# Designing a minibinder against an excisionase family DNA-binding protein

The surface this binder covers is the C-terminal helix of an excisionase family DNA-binding protein from an Actinomycetes bacterium, together with the short tail after it and a nearby arginine. The 69-residue binder meets it with its second and third helices. All structures and effects on binding described here come from a prediction model, with no laboratory measurement behind them.

Target: MHATSTFTPDVQDVATARELAGVLGSNQTLVLRAGDTSVQVSGELLAALVKVTAGFVEGQLVSVLTQDAELTPAQAAKVLGISRPMLQRLINQGRIPSHRLPDSRHQKLRAADVLFFSQQRGNAQKALTEVAQSALDAGVFAE

Starting binder: QTQFEEFEDLMKKFLSPEQSDKLRNIFREFVKKIAALNANSGSSDAIEEDKEQFFELFSELIQKKAKNQ

Backbone model:
């Protein structure tokens, strides 16, 4: 079983997702029916469905990861939206932890570590945007 | 020539002393923000990379000001 799955919606998937988003946005109980079997959907499973559905509505590629997933460098680079050589540079610099599984020659990265790095980079970018706005407000570039 | 040195040269060429002082204060504020973000990790390499992003962005902004005469 793959620890990471990527889903690309086609036109029909987008149309179905729009209908599903309408259902998910209601205050009604969500129940899945398959033949004679019905299963109520709630909690974190419902939250995940909402996020995947929203991505499909926008026609976005959606990836699902578990925290304990073991990613190849190629998969980690795809998650971070960077080139594989750039990811290897980050690994070599110690910016993202990596390891080798027992009896494996190939590098692996934990999805949790990749996602943590992604969040920290986003937080730093937000800080940069905030101080750039402060500089504009303070007249640093005024004529 | 480092990114910091290029950034300083651009400030001296295209900003007033008052504008340069304001930008230096903003840089100190930025460093405080990223230091707080890295308090648990402690990586000095991450902080230095974030400083380089600051220098790159603000060098570009100063150059834009210089071109909009």
């Amino acid at each position: 079983m793959h620890a990471t799955s990527t889903f690309t919606p086609d036109v029909q998937d987008v149309a179905t997702a729009r209908e599903l988003a309408g259902v998910l946005g209601s205050n009604q109980t969500l129940v899945l029916r398959a033949g004679d079997t019905s299963v109520q959907v709630s909690g974190e499973l419902l939250a995940a469905l909402v996020k995947v559905t929203a991505g499909f509505v926008e026609g976005q590629l959606v990836s699902v990861l578990t925290q304990d997933a073991e990613l190849t460098p190629a998969q980690a680079a795809k998650v971070l939206g960077i080139s594989r050589p750039m990811l290897q540079r980050l690994i070599n610099q110690g910016r993202i932890p990596s390891h080798r599984l027992p009896d494996s020659r190939h590098q692996k990265l934990r999805a949790a570590d990749v996602l943590f790095f992604s969040q920290q980079r986003g937080n730093a970018q937000k800080a940069l945007t905030e101080v750039a706005q402060s500089a504009l407000d303070a007249g640093v570039f005024a004529e | 020539q480092t990114q910091f040195e290029e950034f300083e040269d651009l400030m001296k060429k295209f900003l007033s002393p008052e504008q340069s002082d304001k930008l230096r204060n903003i840089f100190r504020e930025f460093v405080k923000k990223i230091a707080a973000l890295n308090a648990n990790s402690g990586s000095s390499d991450a902080i230095e990379e974030d400083k380089e992003q600051f220098f790159e962005l603000f060098s570009e902004l100063i150059q834009k000001k210089a071109k909009n005469q």

Residues numbered above 69 are always the target's, and the lower numbers used here are the binder's. At the start, binder I26, F30, F54, L57 and F58 cover the target helix around L128, V131 and A135. L23, L61, I62 and K65 meet V140 and F141 in the tail, while K33 and E49 form salt bridges with E130 and R95. Each variant is made from, and compared with, the best design so far, called the parent.

1. F30->K with I62->T is predicted to weaken binding severely. In the parent, F30 lies against target A127, L128 and V131, and I62 against F141; the variant cannot be placed with confidence. Both changes put polar groups on nonpolar surface, so either could be responsible.

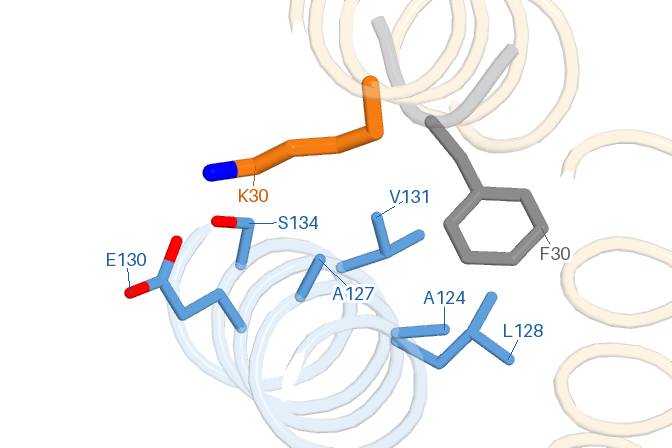
F30->K beside target A127, L128 and V131, with the old side chain gray, the new one orange and target residues blue. The close-ups each come from a single predicted structure, whose polar contacts are dashed; only those that persist from model to model count as bonds in the text.

2. Combining I26->F, F30->Y and L61->P is also predicted to weaken binding greatly. No reliable complex emerges to replace the contacts of I26 with V131 and A135, F30 with the target helix, and L61 with F141. The larger side chains may crowd the interface, and proline may disrupt helix 3.

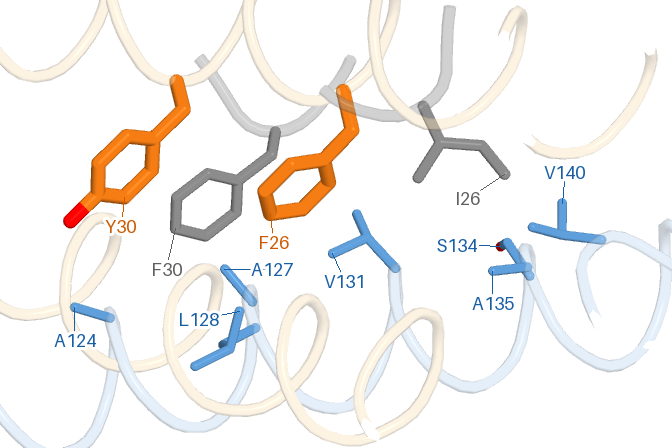
F30->Y and I26->F near target L128, V131 and A135, with the variant superimposed on the parent's pose.

3. N38->Y is predicted to strengthen binding. The asparagine, on helix 2, has no consistent partner, whereas the tyrosine rests against target Q120. Its longer reach and flat ring probably extend the covered surface at this edge. This variant becomes the parent.

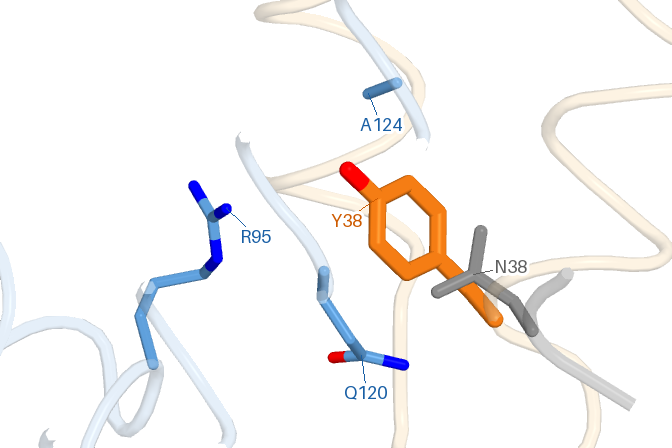
N38->Y beside target Q120.

4. With L15->Q, L23->M and L57->K, predicted binding weakens sharply. Loop residue L15 only grazes V140 in the parent, while L23 sits against it and L57 touches L128. The variant's placement is uncertain. A charge beside L128 is a plausible cause, though the changes cannot be separated.

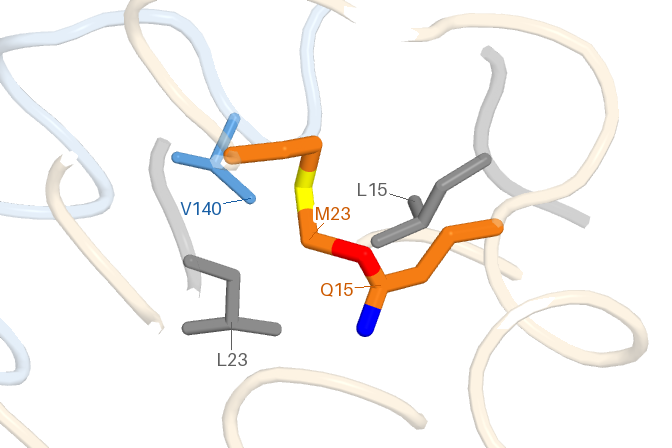
L23->M and L15->Q near target V140, with the variant superimposed on the parent's pose.

5. K33->R, L37->I and F58->M together are predicted to strengthen binding. R33 keeps the contact with A127 and the salt bridge to E130. I37 retains the backbone hydrogen bond to Q120 and the contacts with N123 and A124, and now also leans on Q120. M58 stays on A132 and F141 but gives up V131 and A135. Each position keeps its general chemistry, and no single change can be credited. All three are carried forward.

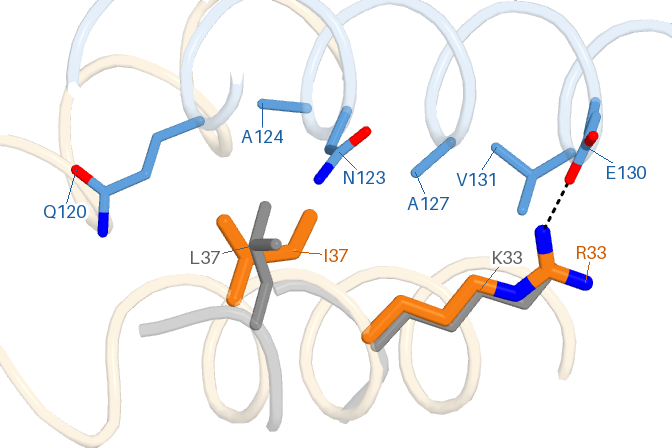
L37->I and K33->R along target Q120, N123, A124, A127 and E130.

6. F30->I alone is predicted to weaken binding greatly. Isoleucine still touches A127, L128 and V131, and I34 and L15 even gain contacts. At the tail, however, Q19 loses V140 and its hydrogen bond to the G139 backbone, and K22 loses its bond to A138. The smaller, branched side chain may fill the site less well than the ring, which suggests that hydrophobicity alone is not enough here.

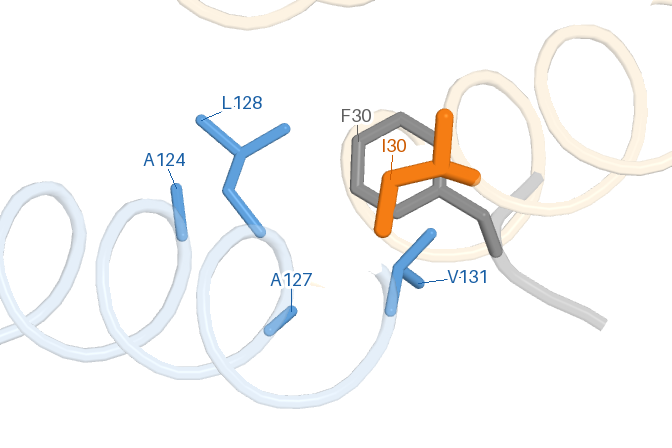
F30->I against target A127, L128 and V131.

7. For L23->I, Y38->Q and F54->L, the prediction is much weaker binding. The binder adopts a different pose: I23 leaves V140, Q38 hydrogen-bonds to Q133 instead of resting on Q120, and L54 keeps L128 but loses V131. Reshaping several contacts at once may remove what holds the original arrangement.

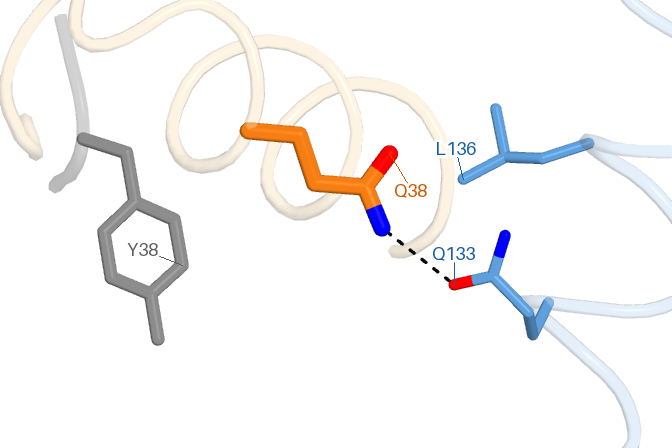
Y38->Q near target Q133 and L136, with the parent superimposed on the variant's pose.

8. G42->N with L61->M leaves predicted binding about the same. Loop position 42 has no steady partner either way. M61 preserves the contact with F141 and reaches L136 too, so a flexible hydrophobic side chain seems acceptable here. The parent is retained.

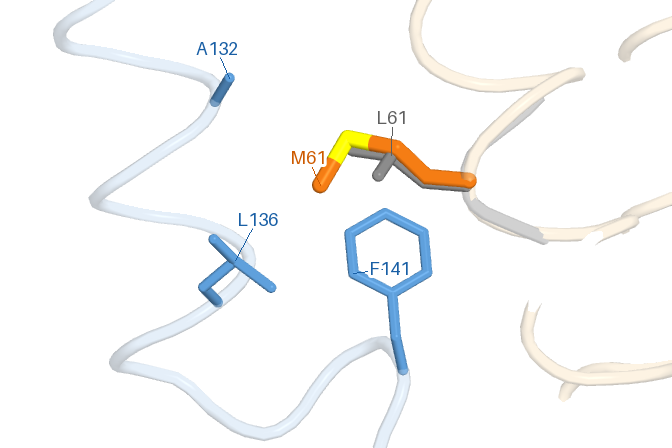
L61->M beside target L136 and F141.

9. The pair D45->I and D50->N is predicted to strengthen binding. D45, on helix 3, has no consistent contact, but I45 lies against Q93 and R95, whose side chains offer nonpolar stretches. Position 50 only brushes A124 before and after, and I34 gains a contact with A124. The new isoleucine contacts are an attractive explanation, though removing negative charge could also matter. This variant is the new parent.

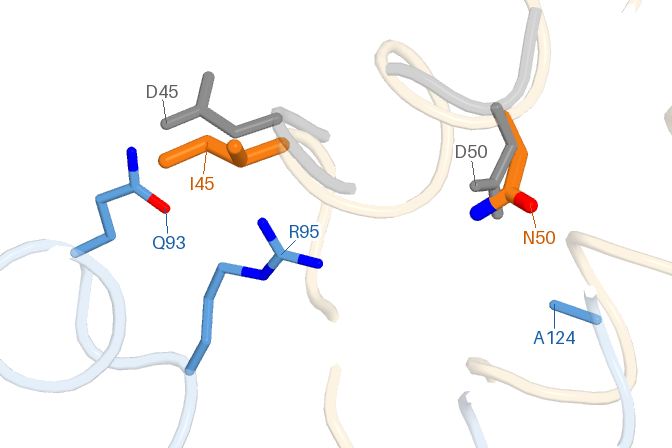
D45->I and D50->N with target Q93, R95 and A124.

10. Predicted binding weakens drastically with F30->N, S41->H and I62->L. The model finds no dependable arrangement. In the parent, S41 only skims Q120, and I62 meets F141. Replacing the F30 ring with a small polar group over A127, L128 and V131 is the likeliest cause, given variant 6.

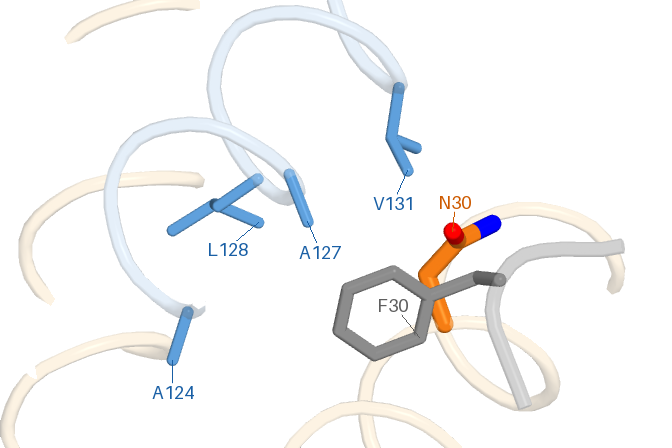
F30->N near target A127, L128 and V131.

11. R33->F, A46->W and K65->F are together predicted to weaken binding greatly. F33 keeps A127 but cannot form the E130 salt bridge. F65 touches F141 and E143 but loses the hydrogen bond to the A142 backbone. W46 lies against R95 and F117, where alanine only grazed R95. Elsewhere, I37 lets go of Q120 and Q19 of G139. The added nonpolar contacts apparently do not make up for the lost polar ones.

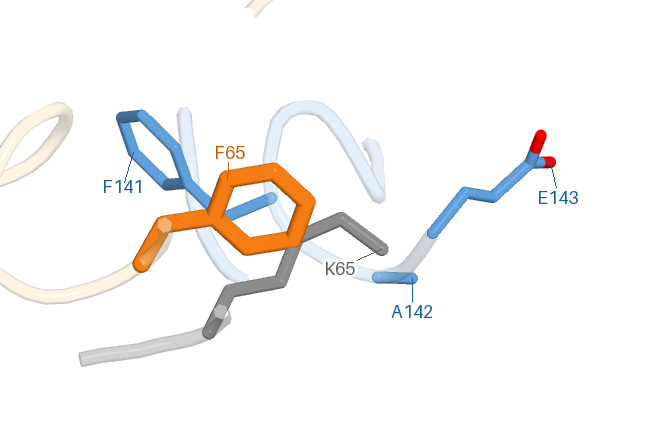
K65->F beside target F141, A142 and E143.

12. L15->M, S43->D and I45->F make little difference to predicted binding. M15 settles against V140 and F141, and D43 forms a salt bridge with R95, where both old residues made only glancing contact. F45 covers Q93 and R95 as isoleucine does. These gains may be offset by the loss of hydrogen bonds from Q19 to G139 and from K22 to A138. None of the changes is kept.

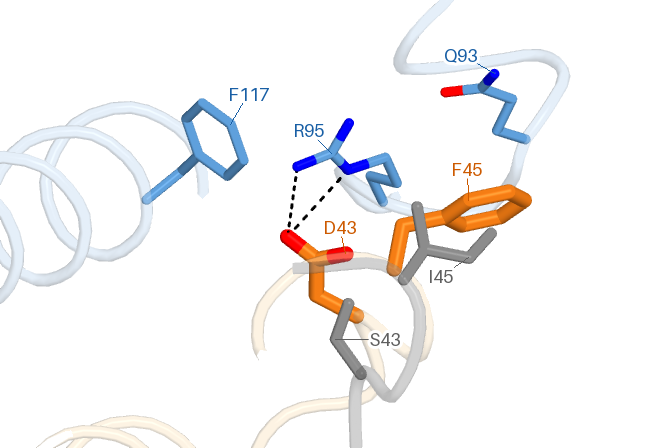
I45->F and S43->D beside target Q93 and R95.

13. L15->A with E49->D is predicted to weaken binding. A15 loses the leucine's light touch on V140, while the shorter D49 still pairs with R95. The hydrogen bonds from Q19 to G139 and from K65 to A142 disappear, although K65 gains contact with E143. A looser hold on the tail may explain the decline.

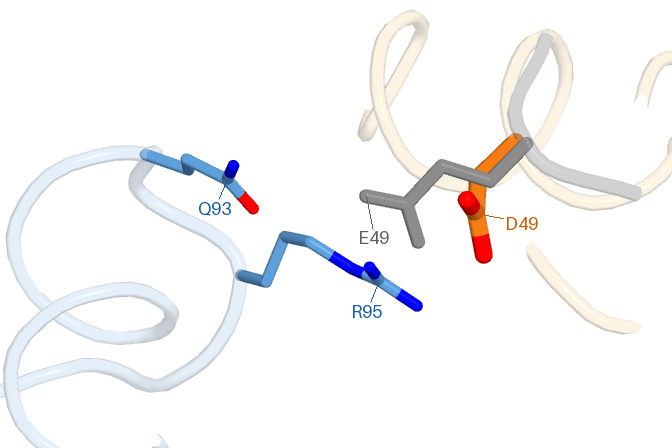
E49->D beside target Q93 and R95.

14. On its own, I34->Y is predicted to weaken binding severely. I34 rests on the small A124, and with tyrosine the binder has no well-defined position. Where the two helices approach this closely, there is probably no room for the ring.

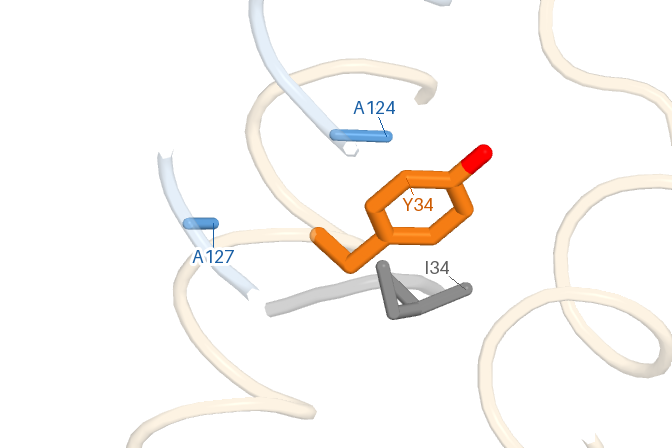
I34->Y near target A124 and A127.

15. With I26->L, predicted binding is essentially unchanged. Leucine keeps V131 and A135 and adds S134. The site appears to accept either aliphatic shape, and the parent keeps I26.

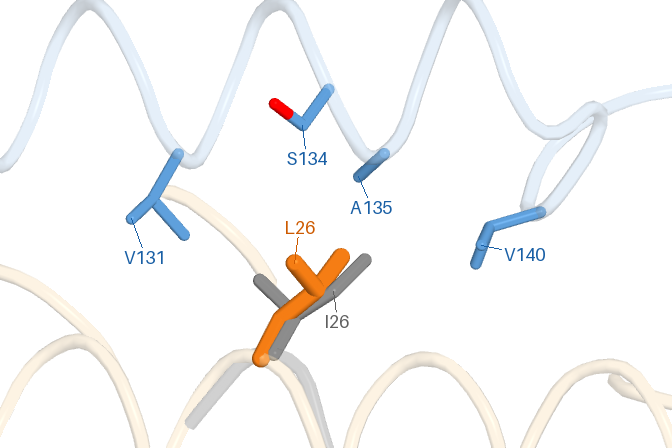
I26->L against target V131, S134 and A135.

16. F54->E is predicted to weaken binding dramatically. The helix 3 phenylalanine covers L128 and V131, and without it the complex becomes uncertain. Glutamate removes the ring and brings a charge to a nonpolar patch, both probably costly.

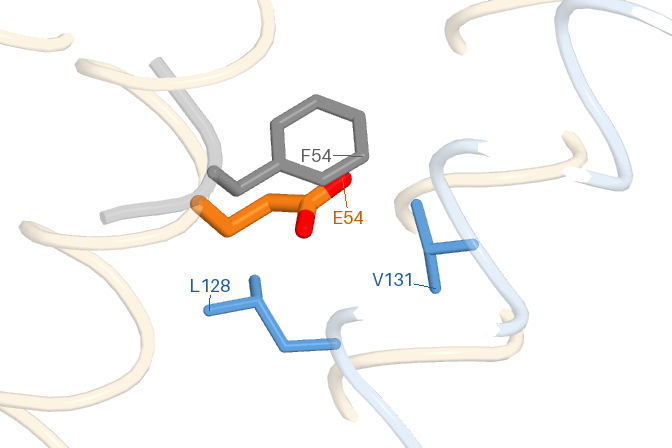
F54->E near target L128 and V131.

17. Much weaker binding is predicted for M58->R. Methionine fits against A132 and F141, whereas the arginine variant cannot be docked reliably. Neither target residue offers a partner for a bulky, positively charged group, which likely explains the loss.

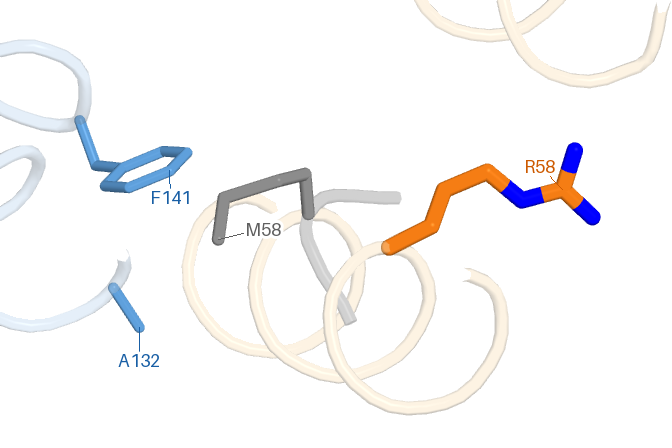
M58->R near target A132 and F141, with the variant superimposed on the parent's pose.

18. Together, F30->S, I34->M and I37->M are predicted to weaken binding greatly. In the parent these residues line the target helix from Q120 to V131; the variant yields no trustworthy pose. Losing the F30 ring could suffice, so little can be concluded about the methionines.

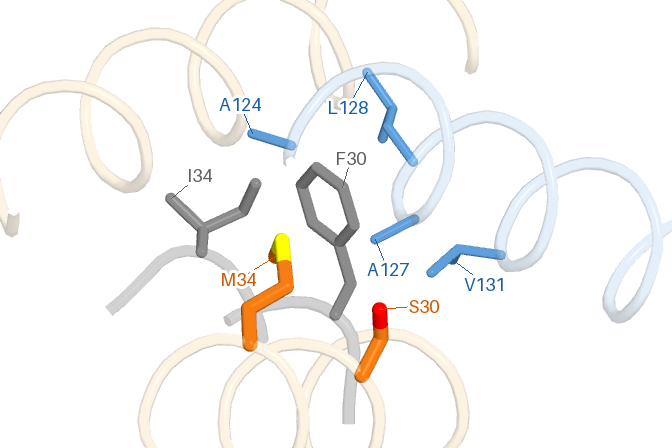
F30->S and I34->M near target A124, A127, L128 and V131.

19. M58->E is predicted to weaken binding sharply. The pose shifts, and glutamate only skirts A132, A135 and F141. Q19 also loses its bond to G139, and K22 its contact with V140. Taken with variant 17, this suggests that the site disfavors charge of either sign.

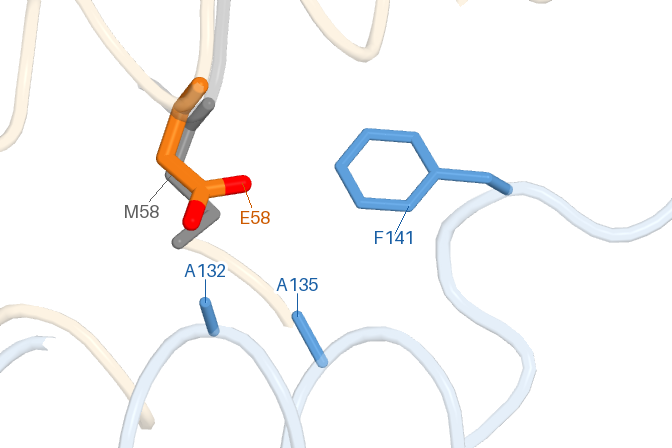
M58->E near target A132, A135 and F141.

The best design is variant 9, carrying K33->R, L37->I, N38->Y, D45->I, D50->N and F58->M. Its modelled interface is confident, and it is predicted to bind much more strongly than the starting binder.

Final binder: QTQFEEFEDLMKKFLSPEQSDKLRNIFREFVKRIAAIYANSGSSIAIEENKEQFFELMSELIQKKAKNQ

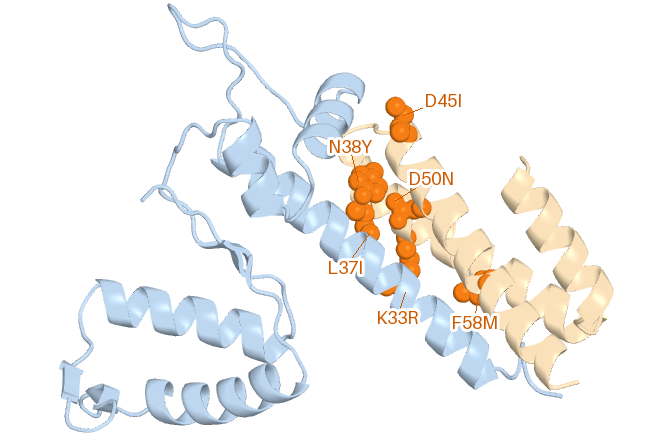
The whole final complex, with the target pale blue, the binder pale orange and side chains that differ from the start shown as orange spheres.

The predictions favor a closely fitted hydrophobic center. Binder F30 and F54 cover target L128 and V131, supported by L57 and by isoleucine or leucine at 26. I34 suits the tight approach to A124, and an uncharged, nonpolar residue such as methionine suits position 58. At the tail, the favored design sets L23 against V140, and L61, I62 and K65 around F141, while Q19, K22 and K65 hydrogen-bond to the target backbone.

Around that center, the predictions favor a basic residue at 33 facing E130, an acidic one at 49 facing R95, I37 and Y38 against Q120, and a hydrophobic side chain at 45 over Q93 and R95. Of these, only Y38 has its predicted benefit shown in isolation. The things to avoid are replacing F30, putting charge at 54 or 58, placing a large ring at 34 and, more tentatively, trading the polar contacts at 33 and 65 for aromatic bulk.